The target is Peptidase M4 from Burkholderiales, possibly a single domain of it: MKILRLLLMSVLLASAAGGLRADDDDQHDRARAAMAAGQIKPLGEILYQVEQRYMGRVVKTELERDNEIWIYELKLLPPNGRVYKLKINAQTGRIIGSKGQVQEKR

The starting nanobody, numbered sequentially along its chain, is: QLQLVESGGGLVQAGGSLRLSCTASGSTYEMGWFRQGPGKEREFVASIFVKLGRTYYVDSVKGRFTISRDNAKNTLYLQMNSLKSEDTAVYYCAAVQRVRGSYYFHWGKGTRVTVSS

All structures here are modeled, and every effect on binding is a prediction, not a measurement.

The first candidate carries the nanobody mutations Leu52Ser, Arg54Ser and Phe105Leu, and predicted affinity rises sharply. Positions 52 and 54 previously had no steady partner; now Ser52 rests against target Arg32 and Ser54 grazes it. Leu105 keeps the phenylalanine's contact with target Tyr48 and adds Leu47, suggesting that a branched side chain suits this hydrophobic helix face. Binder Tyr56 and Tyr103 also gain contacts. All three mutations carry forward in the new incumbent.

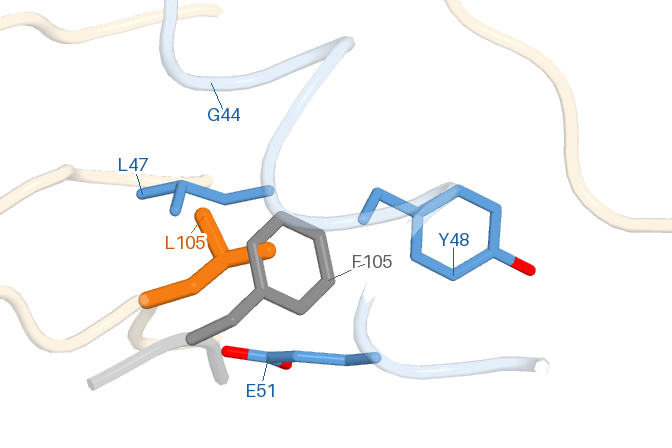
Phe105Leu beside target Leu47, Tyr48 and Glu51, with the old side chain gray, the new one orange and target residues blue. Here and below, any dashes link polar atoms that lie close in one sampled model; the discussion ignores those that don't recur across predictions.

With Tyr56Leu and Gly101Arg, computed binding goes far down. The incumbent's Tyr56 lies against target Met35, Ile40, Lys41 and Pro42, while its Gly101 skims Val59 and Lys60. Leucine may cover the first patch poorly, but the candidate cannot be placed reliably, so the cause is uncertain.

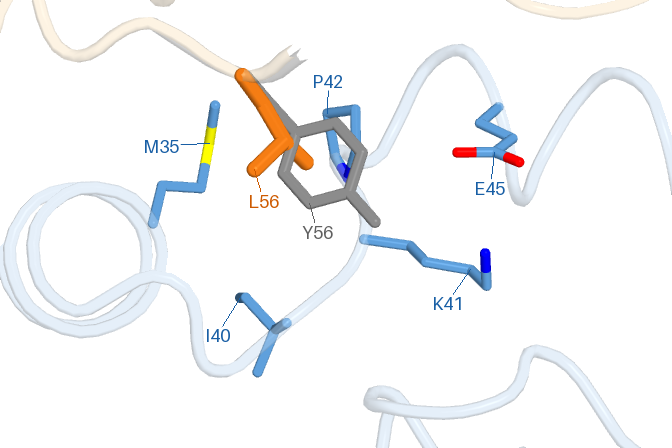
Tyr56Leu overlaid on the incumbent's pose, near target Met35, Ile40, Lys41 and Pro42.

Tyr29Val, Glu30Asp and Lys51Ser are expected to make a weaker binder. Val29 gives up the tyrosine's contact with target Leu43. Binder Glu30 hydrogen-bonds to the target backbone at Leu43 and Gly44, whereas Asp30 reaches only Gly44, probably because it is shorter. Position 51 has no steady contact either way, and binder Leu105 loses target Leu47.

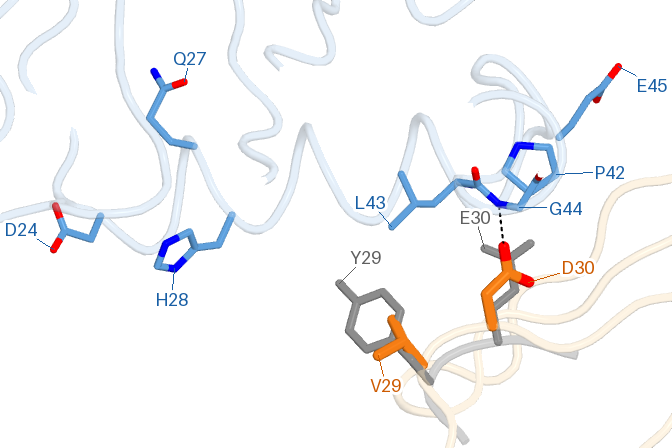
Glu30Asp and Tyr29Val near target His28, Leu43 and Gly44.

Predicted affinity falls steeply with Tyr29Asn, Gly101Ile and Tyr103Lys. Lys103 keeps hydrogen bonds to target Val58 and Thr61, but loses one to Asp24 and the ring's packing against Leu43, Val58, Lys60 and Thr61. A charged side chain plausibly suits this largely nonpolar site poorly. Binder position 29 trades target Leu43 for His28, and Ile101 stays peripheral.

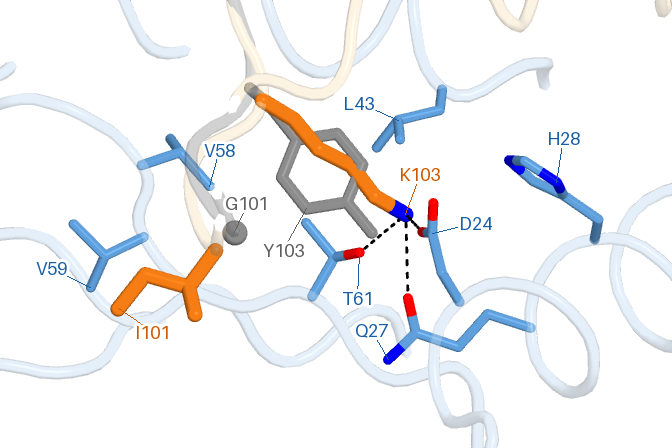
Tyr103Lys and Gly101Ile with target Asp24, Leu43, Val58, Val59 and Thr61.

A candidate combining Ser52Gly, Tyr103Phe and Leu105Gly is expected to be a much weaker binder. It has no dependable modeled placement. The glycines remove side chains from positions that met target Arg32, Leu47 and Tyr48 and may loosen the binder's loops, while phenylalanine lacks the tyrosine hydroxyl. These effects cannot be separated.

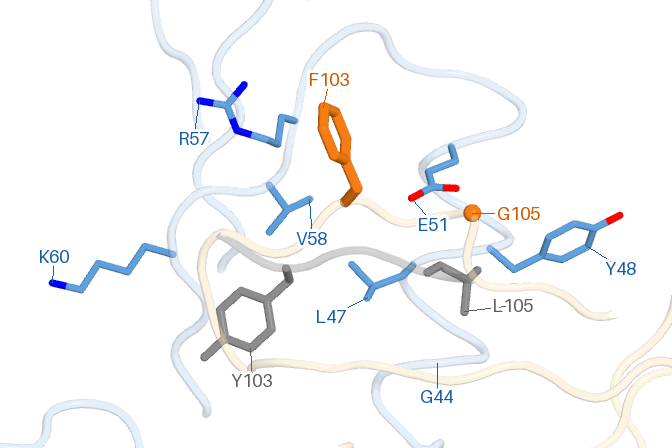
Tyr103Phe and Leu105Gly overlaid on the incumbent's pose, near target Leu47, Tyr48, Val58 and Lys60.

Ser54Asp with Gly101Arg sends computed binding down. Asp54 loses the serine's light touch on target Arg32 and forms no salt bridge, while Arg101 only brushes the target strand from Val58 to Lys60. Binder Leu105 gains target Glu51, but Tyr56 and Tyr103 lose target Lys41 and Lys60, respectively. Neither new charge appears to find a partner.

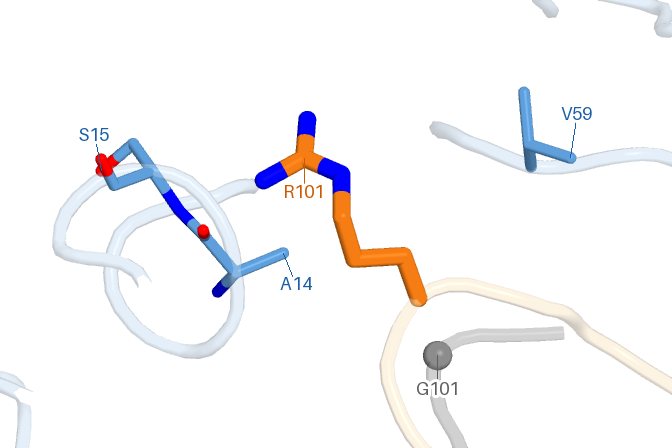
Gly101Arg with target Ala14, Ser15 and Val59.

Pairing Glu30Ile with Tyr103Phe makes predicted affinity fall a long way. Isoleucine's side chain cannot reproduce the glutamate's hydrogen bonds to the target backbone, and phenylalanine cannot replace the tyrosine's side-chain hydrogen bonding. Either loss could matter, but the modeled complex is too uncertain to tell.

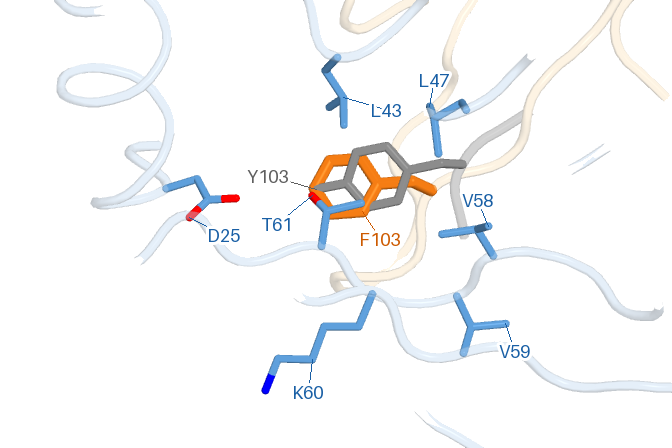
Tyr103Phe among target Leu43, Leu47, Val58 and Thr61.

For Glu30Ile, Phe49Asn and Ser54Thr, computed binding goes down sharply. Ile30 touches target Leu43 but makes neither backbone hydrogen bond, and Asn49 loses the phenylalanine's contact with target Arg32. Thr54 gains target Met35 and Ala36, apparently too little to compensate. A carboxylate is a natural partner for exposed backbone amides at the start of a helix, which may explain why replacing binder Glu30 keeps accompanying losses.

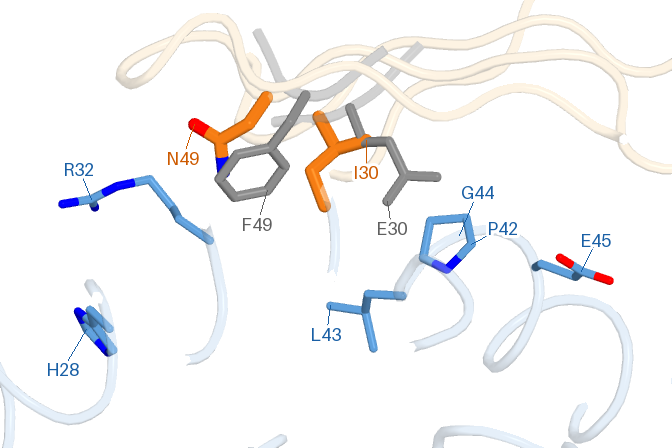
Glu30Ile and Phe49Asn near target Arg32, Leu43 and Gly44.

Ser54Gln, Tyr56Trp and Tyr103Asn are expected to give a far weaker binder. Gln54 meets target Arg32 and Ala36, and Trp56 lies against target Gly38 and Pro42 while hydrogen-bonding to the Ile40 backbone. Asn103, however, retains only a hydrogen bond to target Thr61, losing both the packing and the backbone pairing with Val58. Binder Ser102 also releases target Arg57, so a loosened hold on this strand is a likely cause.

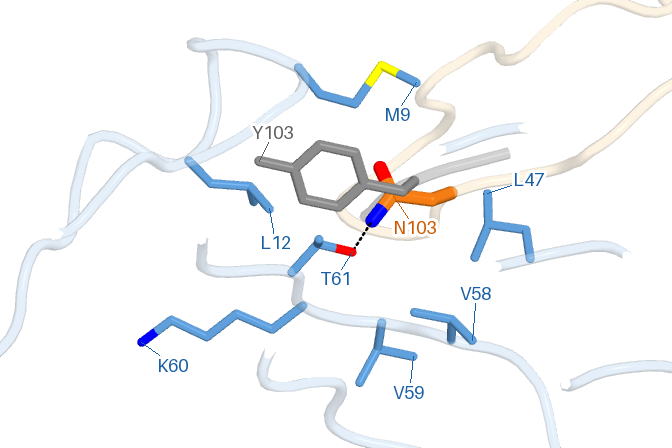
Tyr103Asn beside target Leu47, Val58, Lys60 and Thr61.

With Phe49Leu and Tyr103Leu, predicted affinity rises. Where Phe49 met only target Arg32, Leu49 nestles among His28, Ala31, Arg32 and Met35. Leu103 preserves the backbone pairing with target Val58 and contacts Leu43, Leu47, Val58 and Thr61, so the tyrosine's hydrogen bonds to Asp24 and Thr61 appear dispensable. Binder Tyr104 also gains a hydrogen bond to target Arg57. Better nonpolar fit may explain the gain, though neither mutation is tested alone. Both join the incumbent.

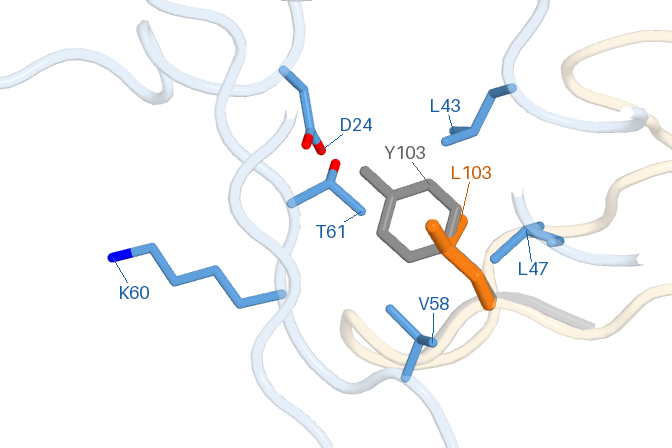
Tyr103Leu among target Leu43, Leu47, Val58 and Thr61.

Computed binding goes far down with Tyr56Arg and Arg98Asp. The incumbent's Arg98 forms a salt bridge with target Asp24; Asp98 has no steady contact and carries the same charge as that former partner. Arg56 keeps target Pro42 but exchanges the tyrosine's packing against Ile40 and Lys41 for a Gly38 contact and a hydrogen bond to the Ile40 backbone. Both changes may contribute.

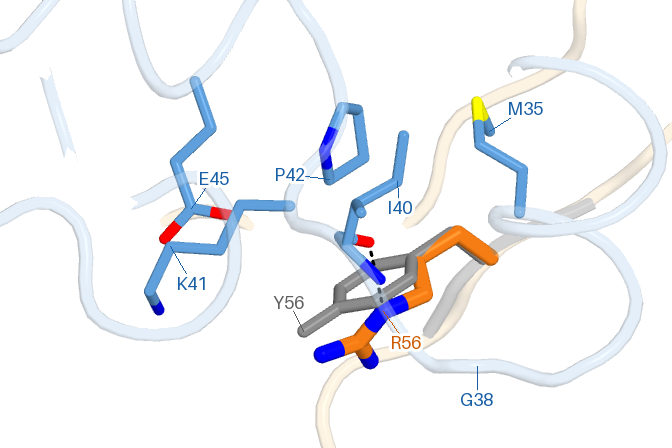
Tyr56Arg near target Gly38, Ile40, Lys41 and Pro42.

The Ser52Asp and Tyr104Leu candidate is expected to be a weaker binder. Asp52 gains a salt bridge to target Arg32 but loses the serine's backbone hydrogen bond with His28, and binder Lys51 now sits near the like-charged Arg32. Leu104 loses the tyrosine's hydrogen bond and packing with target Arg57, and binder Ser102 stops packing there too. These costs seem to outweigh the new ion pair.

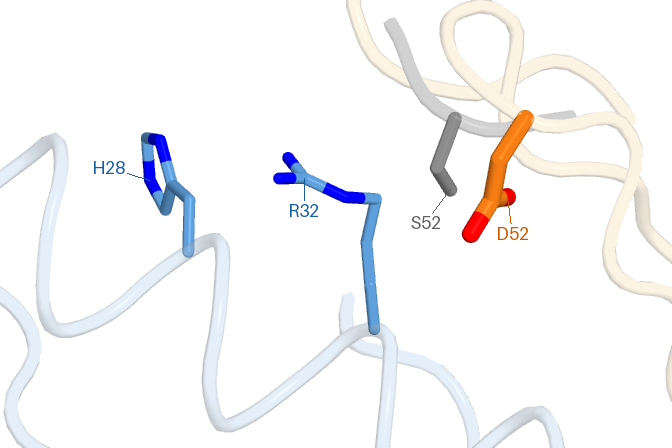
Ser52Asp beside target His28 and Arg32.

Ser52Asp, Tyr56Gln and Tyr104Gln together make predicted affinity fall sharply. Asp52 again pairs with target Arg32, and Gln104, although polar, fails to hold target Arg57. Gln56 hydrogen-bonds to the target backbone at Met35 and Ile40 but keeps only Pro42 of the tyrosine's packing partners. New polar bonds appear to be a poor exchange for the two rings.

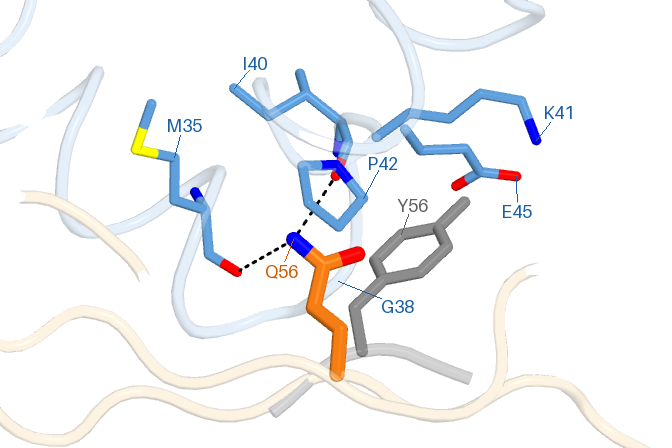
Tyr56Gln with target Met35, Ile40, Lys41 and Pro42.

With Ser47Leu, Lys51His and Ser102Trp, a much weaker binder is expected. In the incumbent, Ser47 touches target Pro42, Lys51 forms a salt bridge with target Asp25 and leans on His28, and Ser102 hydrogen-bonds to target Arg57. Enlarging both serines may crowd the interface, and histidine is mostly uncharged, but no trustworthy pose is available to confirm either explanation.

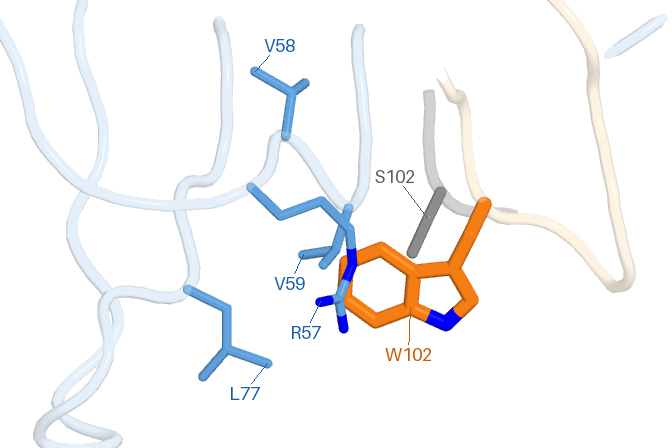
Ser102Trp overlaid on the incumbent's pose, near target Arg57, Val58, Val59 and Leu77.

Leu49Asn with Ser52Asp leaves computed binding about level, and the incumbent stays. Asn49 loses the leucine's contacts along the target helix from His28 to Met35, and Asp52 merely grazes target Arg32. The contacts do not explain why this costs so little, and the result cautions against crediting Leu49 for the earlier gain.

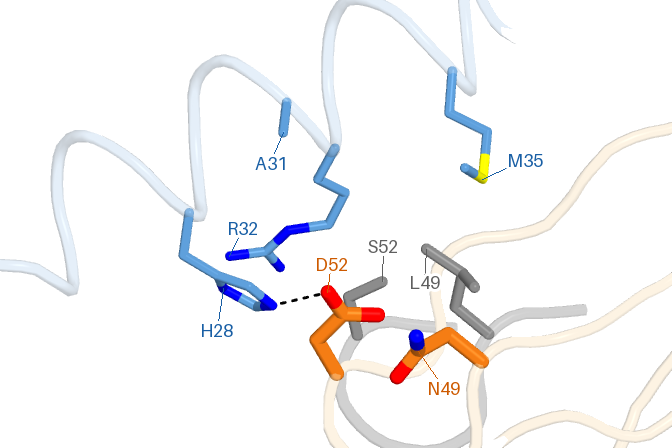
Leu49Asn and Ser52Asp beside target His28, Ala31, Arg32 and Met35.

Predicted affinity falls with Leu103Phe and Tyr104Asp. Phe103 still meets target Leu43 and Thr61 but loses Leu47 and Val58, including the backbone pairing, perhaps because the ring seats differently from leucine. Asp104 makes no steady contact with target Arg57 despite its complementary charge.

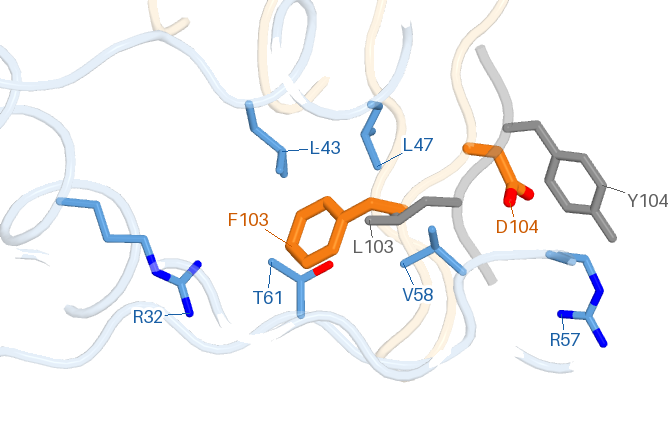
Leu103Phe and Tyr104Asp with target Leu43, Leu47, Arg57, Val58 and Thr61.

The best design in the series carries Phe49Leu, Leu52Ser, Arg54Ser, Tyr103Leu and Phe105Leu. Its interface is modeled with confidence, and its predicted affinity is far above that of the start: QLQLVESGGGLVQAGGSLRLSCTASGSTYEMGWFRQGPGKEREFVASILVKSGSTYYVDSVKGRFTISRDNAKNTLYLQMNSLKSEDTAVYYCAAVQRVRGSLYLHWGKGTRVTVSS

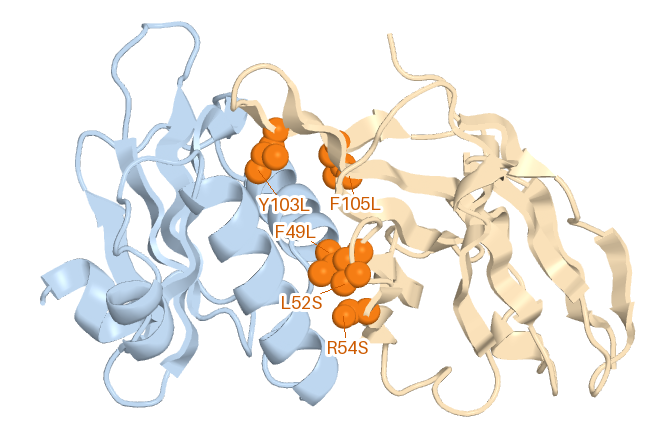
The whole final complex, with the target pale blue, the binder pale orange and side chains that differ from the start as orange spheres.

The predictions favor a binder that covers the target's hydrophobic Leu43, Leu47 and Tyr48 while pairing with the backbone of Val58. Leucines at binder positions 103 and 105 serve this role, with Ser102 and Tyr104 holding target Arg57. Around that core, the models favor Glu30 reaching the target backbone at Leu43 and Gly44, Tyr56 lying over target Ile40 to Pro42, and positive Arg98 and Lys51 opposite target Asp24 and Asp25. Small serines suit binder positions 52 and 54, and leucine fits at 49 without appearing essential.

Because mutations always come in groups, each preference is an inference. The predictions argue against lysine, asparagine or phenylalanine at binder position 103, against replacing Glu30, Tyr56 or Tyr104, against reversing the charge at 98, and against bulk at 47 and 102. New hydrogen bonds or salt bridges do not raise predicted affinity here when they come at the expense of established packing.